The target is a bacterial sterol-binding protein, and the binder is a nanobody directed at a surface formed by strands, a helix and a loop.

Target sequence: MDNFLTAEWVERYRLHWNEQSELLQGLKGFSALIEYGWEDGSKPSAFLLVEDGRAIAAGWGEAPGKPVFVMKASAENWRRLREGTLSGRAALLTKKLKFQGSMITAMKYMGPFEKSIALLSAV

Starting nanobody: EVQLVESGGGLVQPGGSLRLSCAASGFTLRKLPMAWYRQAPGKGRELVAGITVRGSTKYADSVKGRFTISRDNAKNTLYLQMNSLRPEDTAVYYCAAAHGFSFFKLESFDYWGQGTLVTVSS

A model of the two together, with the target as the first chain:
Amino acid sequence: MDNFLTAEWVERYRLHWNEQSELLQGLKGFSALIEYGWEDGSKPSAFLLVEDGRAIAAGWGEAPGKPVFVMKASAENWRRLREGTLSGRAALLTKKLKFQGSMITAMKYMGPFEKSIALLSAV
Amino acid sequence: EVQLVESGGGLVQPGGSLRLSCAASGFTLRKLPMAWYRQAPGKGRELVAGITVRGSTKYADSVKGRFTISRDNAKNTLYLQMNSLRPEDTAVYYCAAAHGFSFFKLESFDYWGQGTLVTVSS
């Protein structure tokens, strides 16, 4: 709970991501630097580098480059996403998850996106 | 898949030079910290040189002033220029990539090449 979007958390998330065959298969051809952050900017962001569906590196604090996708939410909305009381799809549509990046790409990969949101609770 | 392939090793006389190359595939080399490690027979791996995503470099004391790490982002290739070679530089040299963005510790590297042998002898 109190360790969400920390360096340790995002490395565990990376490892769990690579254990999910549904993510690896559903995101073949998807490569992006992804930023996960706080809507109010109160804490540094976490970063995940995905190449051809695999999460090959993770970090926290300083961006290693320009993210392709940026997702930010309030602490409460991150909690709801992690608990499963707010779906990734609903969060995007209601702007409870603030999103920067190609919405066309996000819709193309909505299934794997939802799985990656469900994975937040497993870490 | 992340893959690293070293080349450029060989036999060279003391005082000579070699340039090692590491071709990267499955990722853009600039996006990860990269390093060269070496391992002499019967010894552990040791850091030779590293380069961060932002381009900062670090060198083992034993190679400072003689070795230069660099990268060519257009060719997706990491280099190690080795000058003034000594017999104690004899080792298998490994290219490595970190699974985080700012690490030079051995345990921070998941991705390794097969190694290329450098032998320095008369």

Every structure and binding outcome here comes from computed models of the complex, not from measurement. Residues are numbered sequentially along each chain, without an antibody numbering scheme.

The target's strands offer nonpolar Leu49, Ile56, Ala57 and Ala58 alongside acidic Glu51. Its helix carries Glu11 and Arg14, and its loop includes Glu62, Ala63 and Pro64. Of the nanobody's three binding loops, CDR1 starts against the strands, CDR2 against the target loop, and CDR3 across all three regions.

## Candidate 1: Gly26 to Glu

With Gly26 mutated to Glu in CDR1, predicted binding weakens relative to the running best, here the starting design. The glycine only grazes target Glu51, and the mutant cannot be placed on the target with confidence. An acid near Glu51 might be repelled, or the loop may need the backbone freedom that glycine allows.

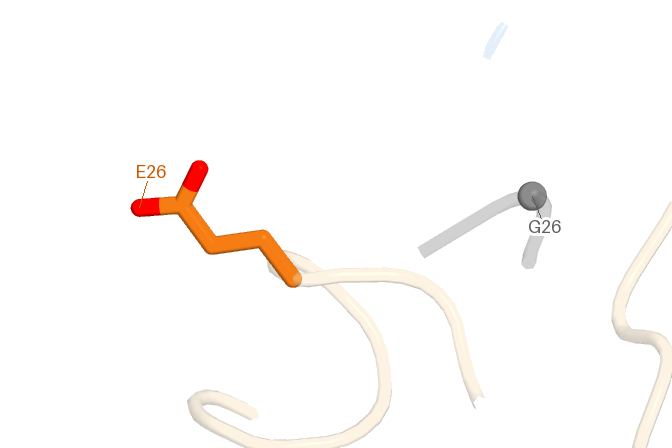
Gly26 to Glu, with the old side chain gray and the new orange; target residues, blue in the close-ups, are too distant to appear here. Here and below, any dashes link polar atoms that lie close in one sampled model; the text goes by what most predictions agree on, which may be fewer bonds.

## Candidate 2: Leu32 to Trp

According to the prediction, Leu32 to Trp makes the binder far worse at holding the target. This CDR1 leucine lightly touches target Leu49, Ile56 and Ala57, while the tryptophan version has no reliable bound arrangement. A nonpolar patch suits tryptophan chemically, so the likelier problem is room for its double ring.

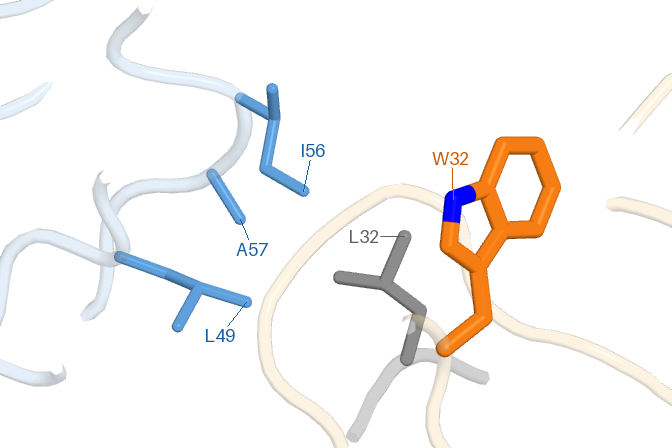
Leu32 to Trp, with target Leu49, Ile56 and Ala57.

## Candidate 3: Val53 to Leu

Val53 to Leu in CDR2 is predicted to be strongly affinity-reducing. Valine just reaches target Pro64, and with leucine the binder's placement becomes uncertain. The contacts do not explain so large a loss from one extra carbon.

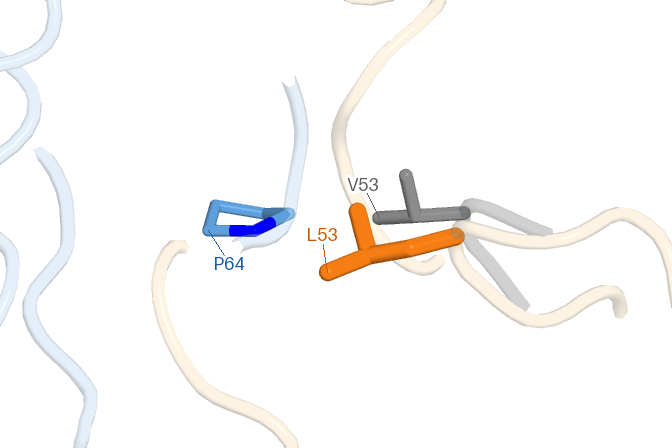
Val53 to Leu, overlaid on the earlier pose beside target Pro64.

## Candidate 4: His99 to Ile

For His99 to Ile in CDR3, computed binding is much weaker than in the running best. Histidine rests against target Arg14 and makes a backbone-to-backbone hydrogen bond with target Ala58. The mutant gives no trustworthy complex to inspect. Isoleucine has the same backbone groups, which suggests that a branched hydrocarbon is a poor substitute for the flat, polar ring.

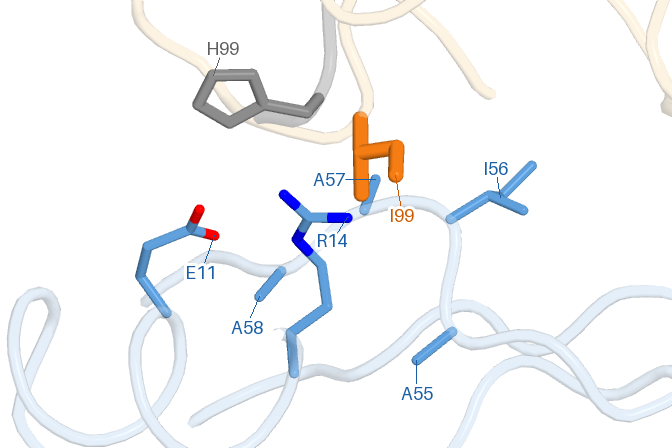
His99 to Ile, overlaid near target Glu11, Arg14 and Ala55 through Ala58.

## Candidate 5: Val53 to Asn

In the model, Val53 to Asn makes the binder better at holding the target. Valine's glancing contact gives way to a hydrogen bond with the backbone of target Pro64. Proline's side chain is nonpolar, but its backbone carbonyl can accept a hydrogen bond from an amide such as asparagine's, which plausibly explains the gain. Asn53 is carried forward.

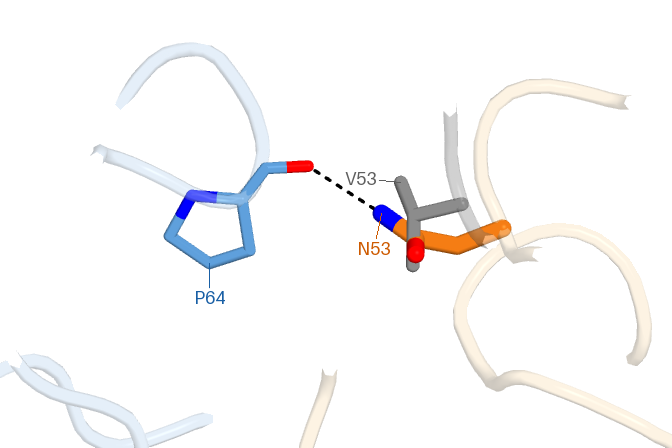
Val53 to Asn, beside target Pro64.

## Candidate 6: Phe101 to Gln and Asp110 to Trp

Phe101 to Gln with Asp110 to Trp, both in CDR3, is expected to reduce affinity sharply. Phe101 lies across target Leu49, Ala57, Ala58, Gly59 and Pro64. Asp110 forms a salt bridge with target Arg14, though it also sits near the like charge of target Glu11. The double mutant has no dependable pose. Polar glutamine on a nonpolar patch could be responsible, as could the bulky tryptophan.

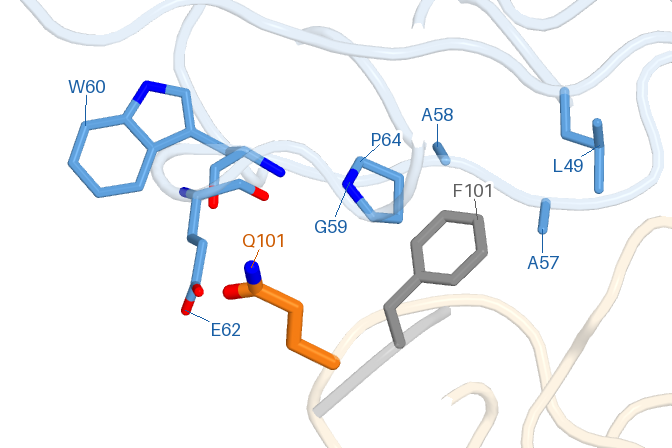
Phe101 to Gln, overlaid among target residues including Leu49, Ala57, Ala58, Gly59 and Pro64.

## Candidate 7: Gly26 to Tyr

Mutating Gly26 to Tyr leaves predicted binding far below the running best. Glycine's faint contact with target Glu51 offers little to lose, yet the mutant's docking is unresolved. Since neutral tyrosine and acidic glutamate both do harm, limited space or backbone geometry is a better shared explanation than charge.

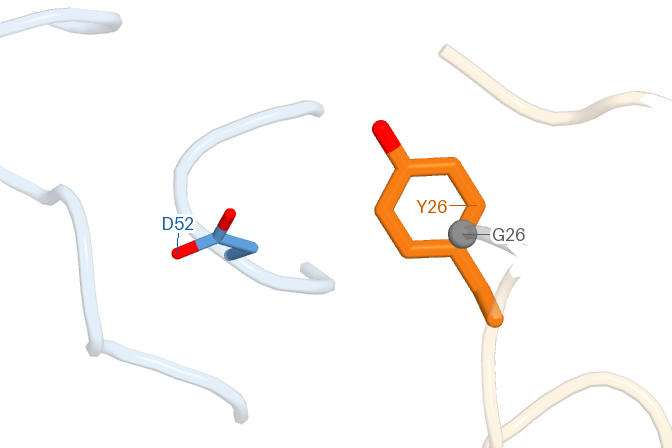
Gly26 to Tyr, overlaid near target Asp52.

## Candidate 8: Leu32 to Trp

Leu32 to Trp, now in the presence of Asn53, again makes the modelled binder far worse at holding the target. Here leucine nestles against target Leu49 and Ile56, whereas tryptophan yields no convincing complex. The same result in two backgrounds supports the idea of a size limit.

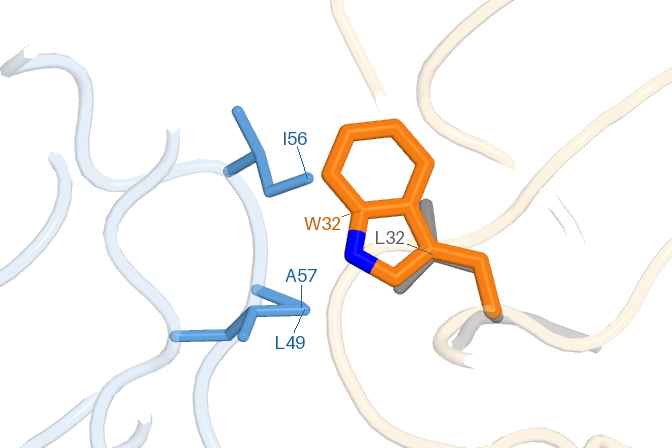
Leu32 to Trp, overlaid against target Leu49, Ile56 and Ala57.

## Candidate 9: Asn53 to Ser and Phe101 to Met

Together, Asn53 to Ser and Phe101 to Met are computed to be strongly affinity-reducing. Before the change, Asn53 bonds to the backbone of target Pro64 and Phe101 covers the patch between target Leu49 and Pro64. Afterward, the pose is too uncertain to read. Serine may be too short for that bond, and methionine lacks a flat ring, but this candidate cannot separate their effects.

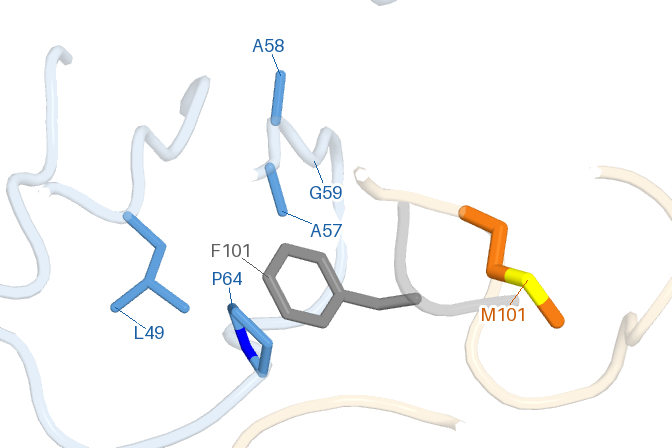
Phe101 to Met, overlaid on target Leu49, Ala57, Ala58, Gly59 and Pro64.

## Candidate 10: Phe27 to Ile

With Phe27 changed to Ile in CDR1, predicted binding falls far short of the running best. The phenyl ring leans on target Ile56, and without it the binder is not reliably positioned. Both side chains are hydrophobic, so the ring's reach or shape probably matters, whether for meeting Ile56 or for bracing CDR1.

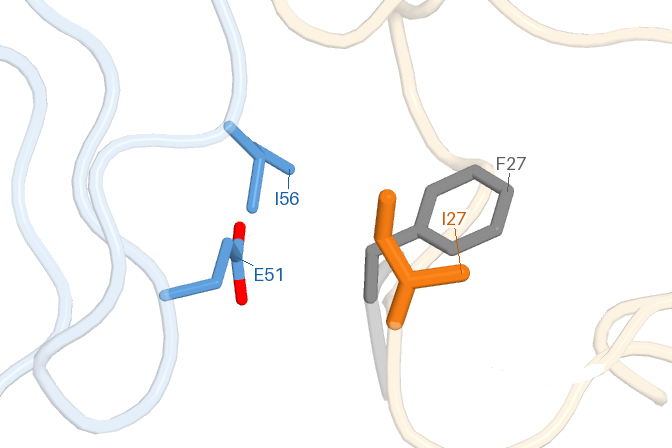
Phe27 to Ile, overlaid near target Glu51 and Ile56.

## Candidate 11: Asp110 to Gly

According to the prediction, Asp110 to Gly improves the binder's hold on the target. Glycine makes no lasting target contact, so the salt bridge to target Arg14 disappears, along with the close approach to negatively charged target Glu11. A salt bridge is not always a net benefit: repulsion and the cost of stripping water from the acid may outweigh it here. Added loop flexibility could also help. Gly110 joins the running best.

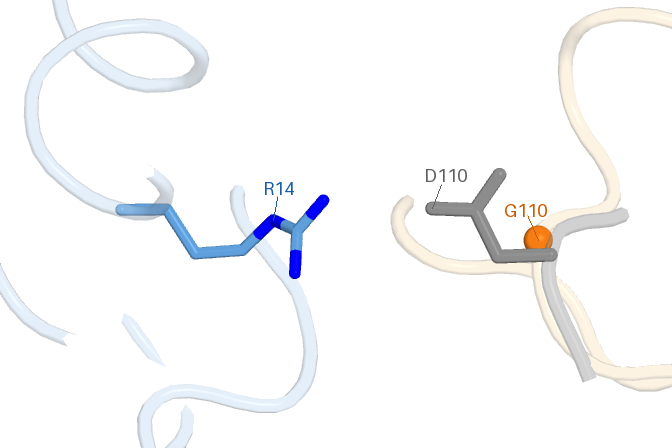
Asp110 to Gly, with target Arg14.

## Candidate 12: Gly100 to Ile and Phe103 to Gly

Gly100 to Ile with Phe103 to Gly, both in CDR3, is predicted to be affinity-enhancing. Gly100 only skims target Ala57 and Ala58, whereas Ile100 presses against target Glu11, whose side chain has nonpolar carbons beneath its charged tip. Binder Phe101 also gains a backbone-to-backbone hydrogen bond with target Ala58. Position 103 has no persistent target contact before or after. The new packing is a tempting explanation, but either mutation might reshape the loop, so the credit belongs to the pair. Both are kept.

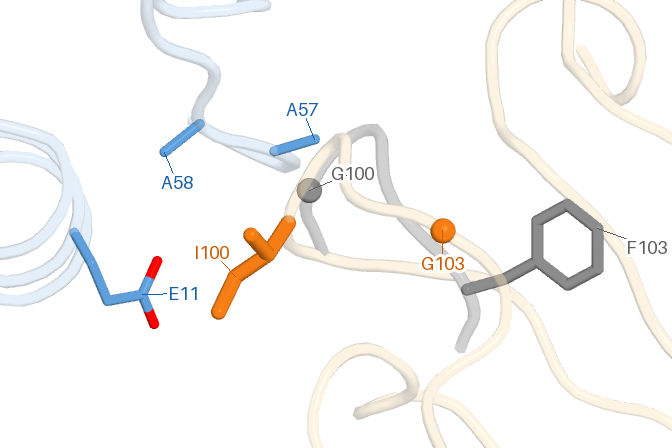
Gly100 to Ile and Phe103 to Gly, with target Glu11, Ala57 and Ala58.

## Candidate 13: Ala98 to Leu and His99 to Tyr

For Ala98 to Leu plus His99 to Tyr, modelled binding is greatly weakened relative to the running best. Ala98 in CDR3 brushes target Ile56 and Ala57. His99 now hydrogen-bonds to target Glu11 while keeping its Arg14 and Ala58 contacts. The mutant settles into no credible pose. Enlarging two neighbors may crowd the loop, although either mutation could suffice.

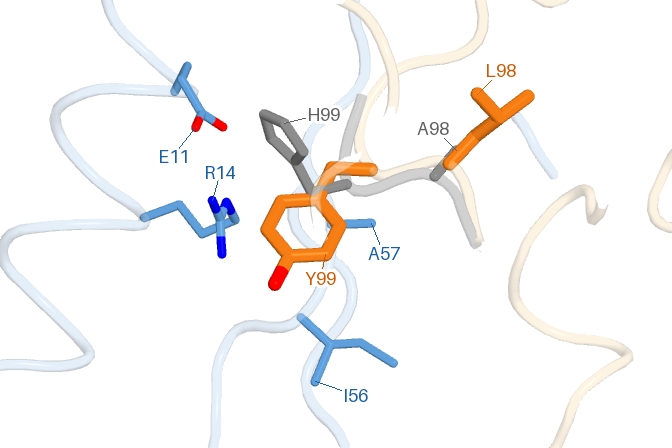
Ala98 to Leu and His99 to Tyr, overlaid near target Glu11, Arg14, Ile56 and Ala57.

## Candidate 14: Asn53 to Met and His99 to Lys

Asn53 to Met with His99 to Lys is expected to make the binder far worse at holding the target. Methionine touches target Pro64 but gives up the hydrogen bond. Lysine retains the backbone bond to target Ala58, loses the bond to target Glu11, and brings positive charge close to target Arg14 where histidine had packed. Binder Ile100 also loses contact with Glu11. Both mutations have plausible costs, and their shares are unknown.

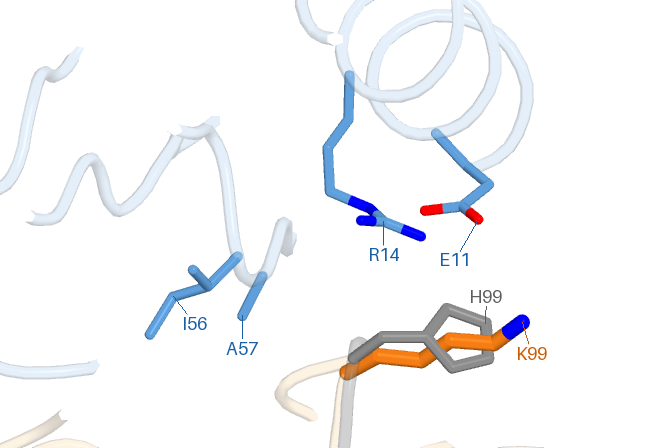
His99 to Lys, with target Glu11, Arg14, Ile56 and Ala57.

## Candidate 15: Ala98 to Phe

Ala98 to Phe is computed to lower affinity steeply. Alanine lightly contacts target Ile56 and Ala57, while the much larger phenylalanine only grazes Ile56. That small difference hardly explains the loss. The ring may disturb the binder's own loop, which would also fit the result for the pair containing Leu98.

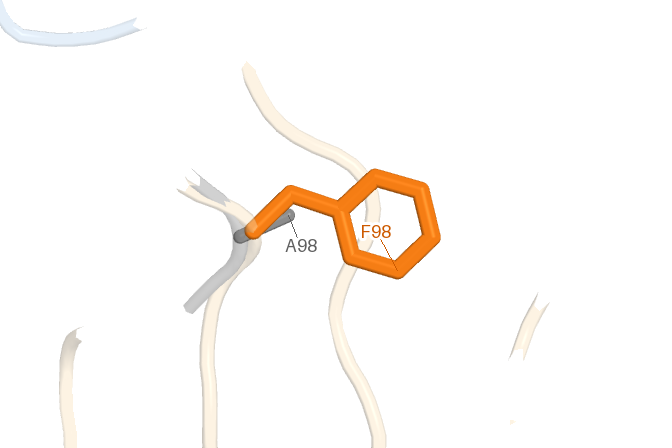
Ala98 to Phe, with no target residue near enough to draw.

## Candidate 16: His99 to Val

With His99 mutated to Val, predicted binding is weaker than in the running best. Valine preserves the packing against target Arg14 and the backbone bond to target Ala58, but its side chain cannot hydrogen-bond to target Glu11. Binder Phe27 also loses its contact with target Ile56. Taken with the other replacements, this suggests that histidine's compact ring and polarity are hard to match here.

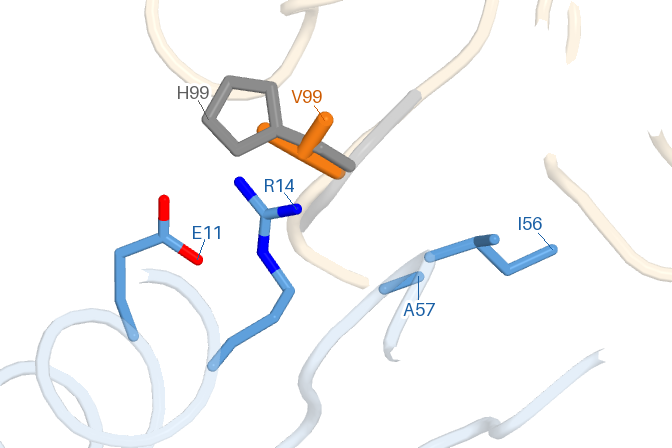
His99 to Val, with target Glu11, Arg14, Ile56 and Ala57.

## Candidate 17: Phe101 to Met

In the prediction, Phe101 to Met alone makes the binder worse at holding the target. Methionine still reaches target Leu49, Ala57, Ala58, Gly59 and Pro64 and keeps the backbone bond to Ala58, but binder Ile100 no longer rests on target Glu11. A rigid ring may fill this patch and steady the loop better than a flexible chain, consistent with the earlier pairs containing Gln101 or Met101.

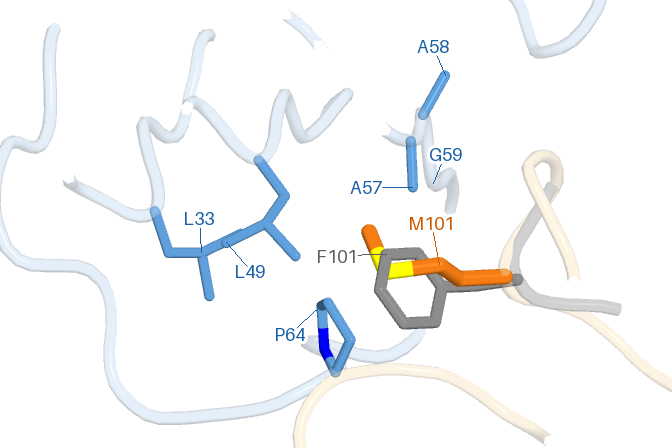
Phe101 to Met, with target Leu33, Leu49, Ala57, Ala58, Gly59 and Pro64.

Candidate 12 ranks highest in the series, with predicted binding far better than the start and a confidently modelled interface. It carries Val53 to Asn, Gly100 to Ile, Phe103 to Gly and Asp110 to Gly.

Final nanobody: EVQLVESGGGLVQPGGSLRLSCAASGFTLRKLPMAWYRQAPGKGRELVAGITNRGSTKYADSVKGRFTISRDNAKNTLYLQMNSLRPEDTAVYYCAAAHIFSGFKLESFGYWGQGTLVTVSS

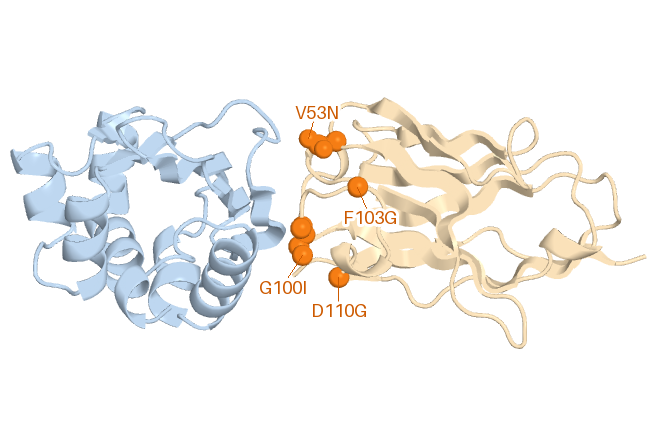
The whole final complex, with the target pale blue, the binder pale orange and side chains that differ from the start as orange spheres.

Against this target, the predictions favor well-fitted nonpolar side chains on the strands: aromatic Phe101 over the patch from target Leu49 to Pro64, and aromatic Phe27 and medium-sized Leu32 on target Ile56. Hydrogen bonds to the target's backbone accompany them, from binder His99 and Phe101 to Ala58, Tyr111 to Ile56, Arg54 to Ala63, and Asn53 to Pro64. Binder Thr28 and Lys31 supply polar and positive partners for target Glu51, though these two, like Arg54 and Tyr111, are never varied.

Beside the target's Glu11 and Arg14, the predictions favor histidine at binder position 99, glycine over aspartate at 110, and Ile100 paired with Gly103. They argue against enlarging the binder's Gly26, Leu32 or Ala98, putting a hydrophobic side chain at 53, or giving up the rings at 27, 99 and 101.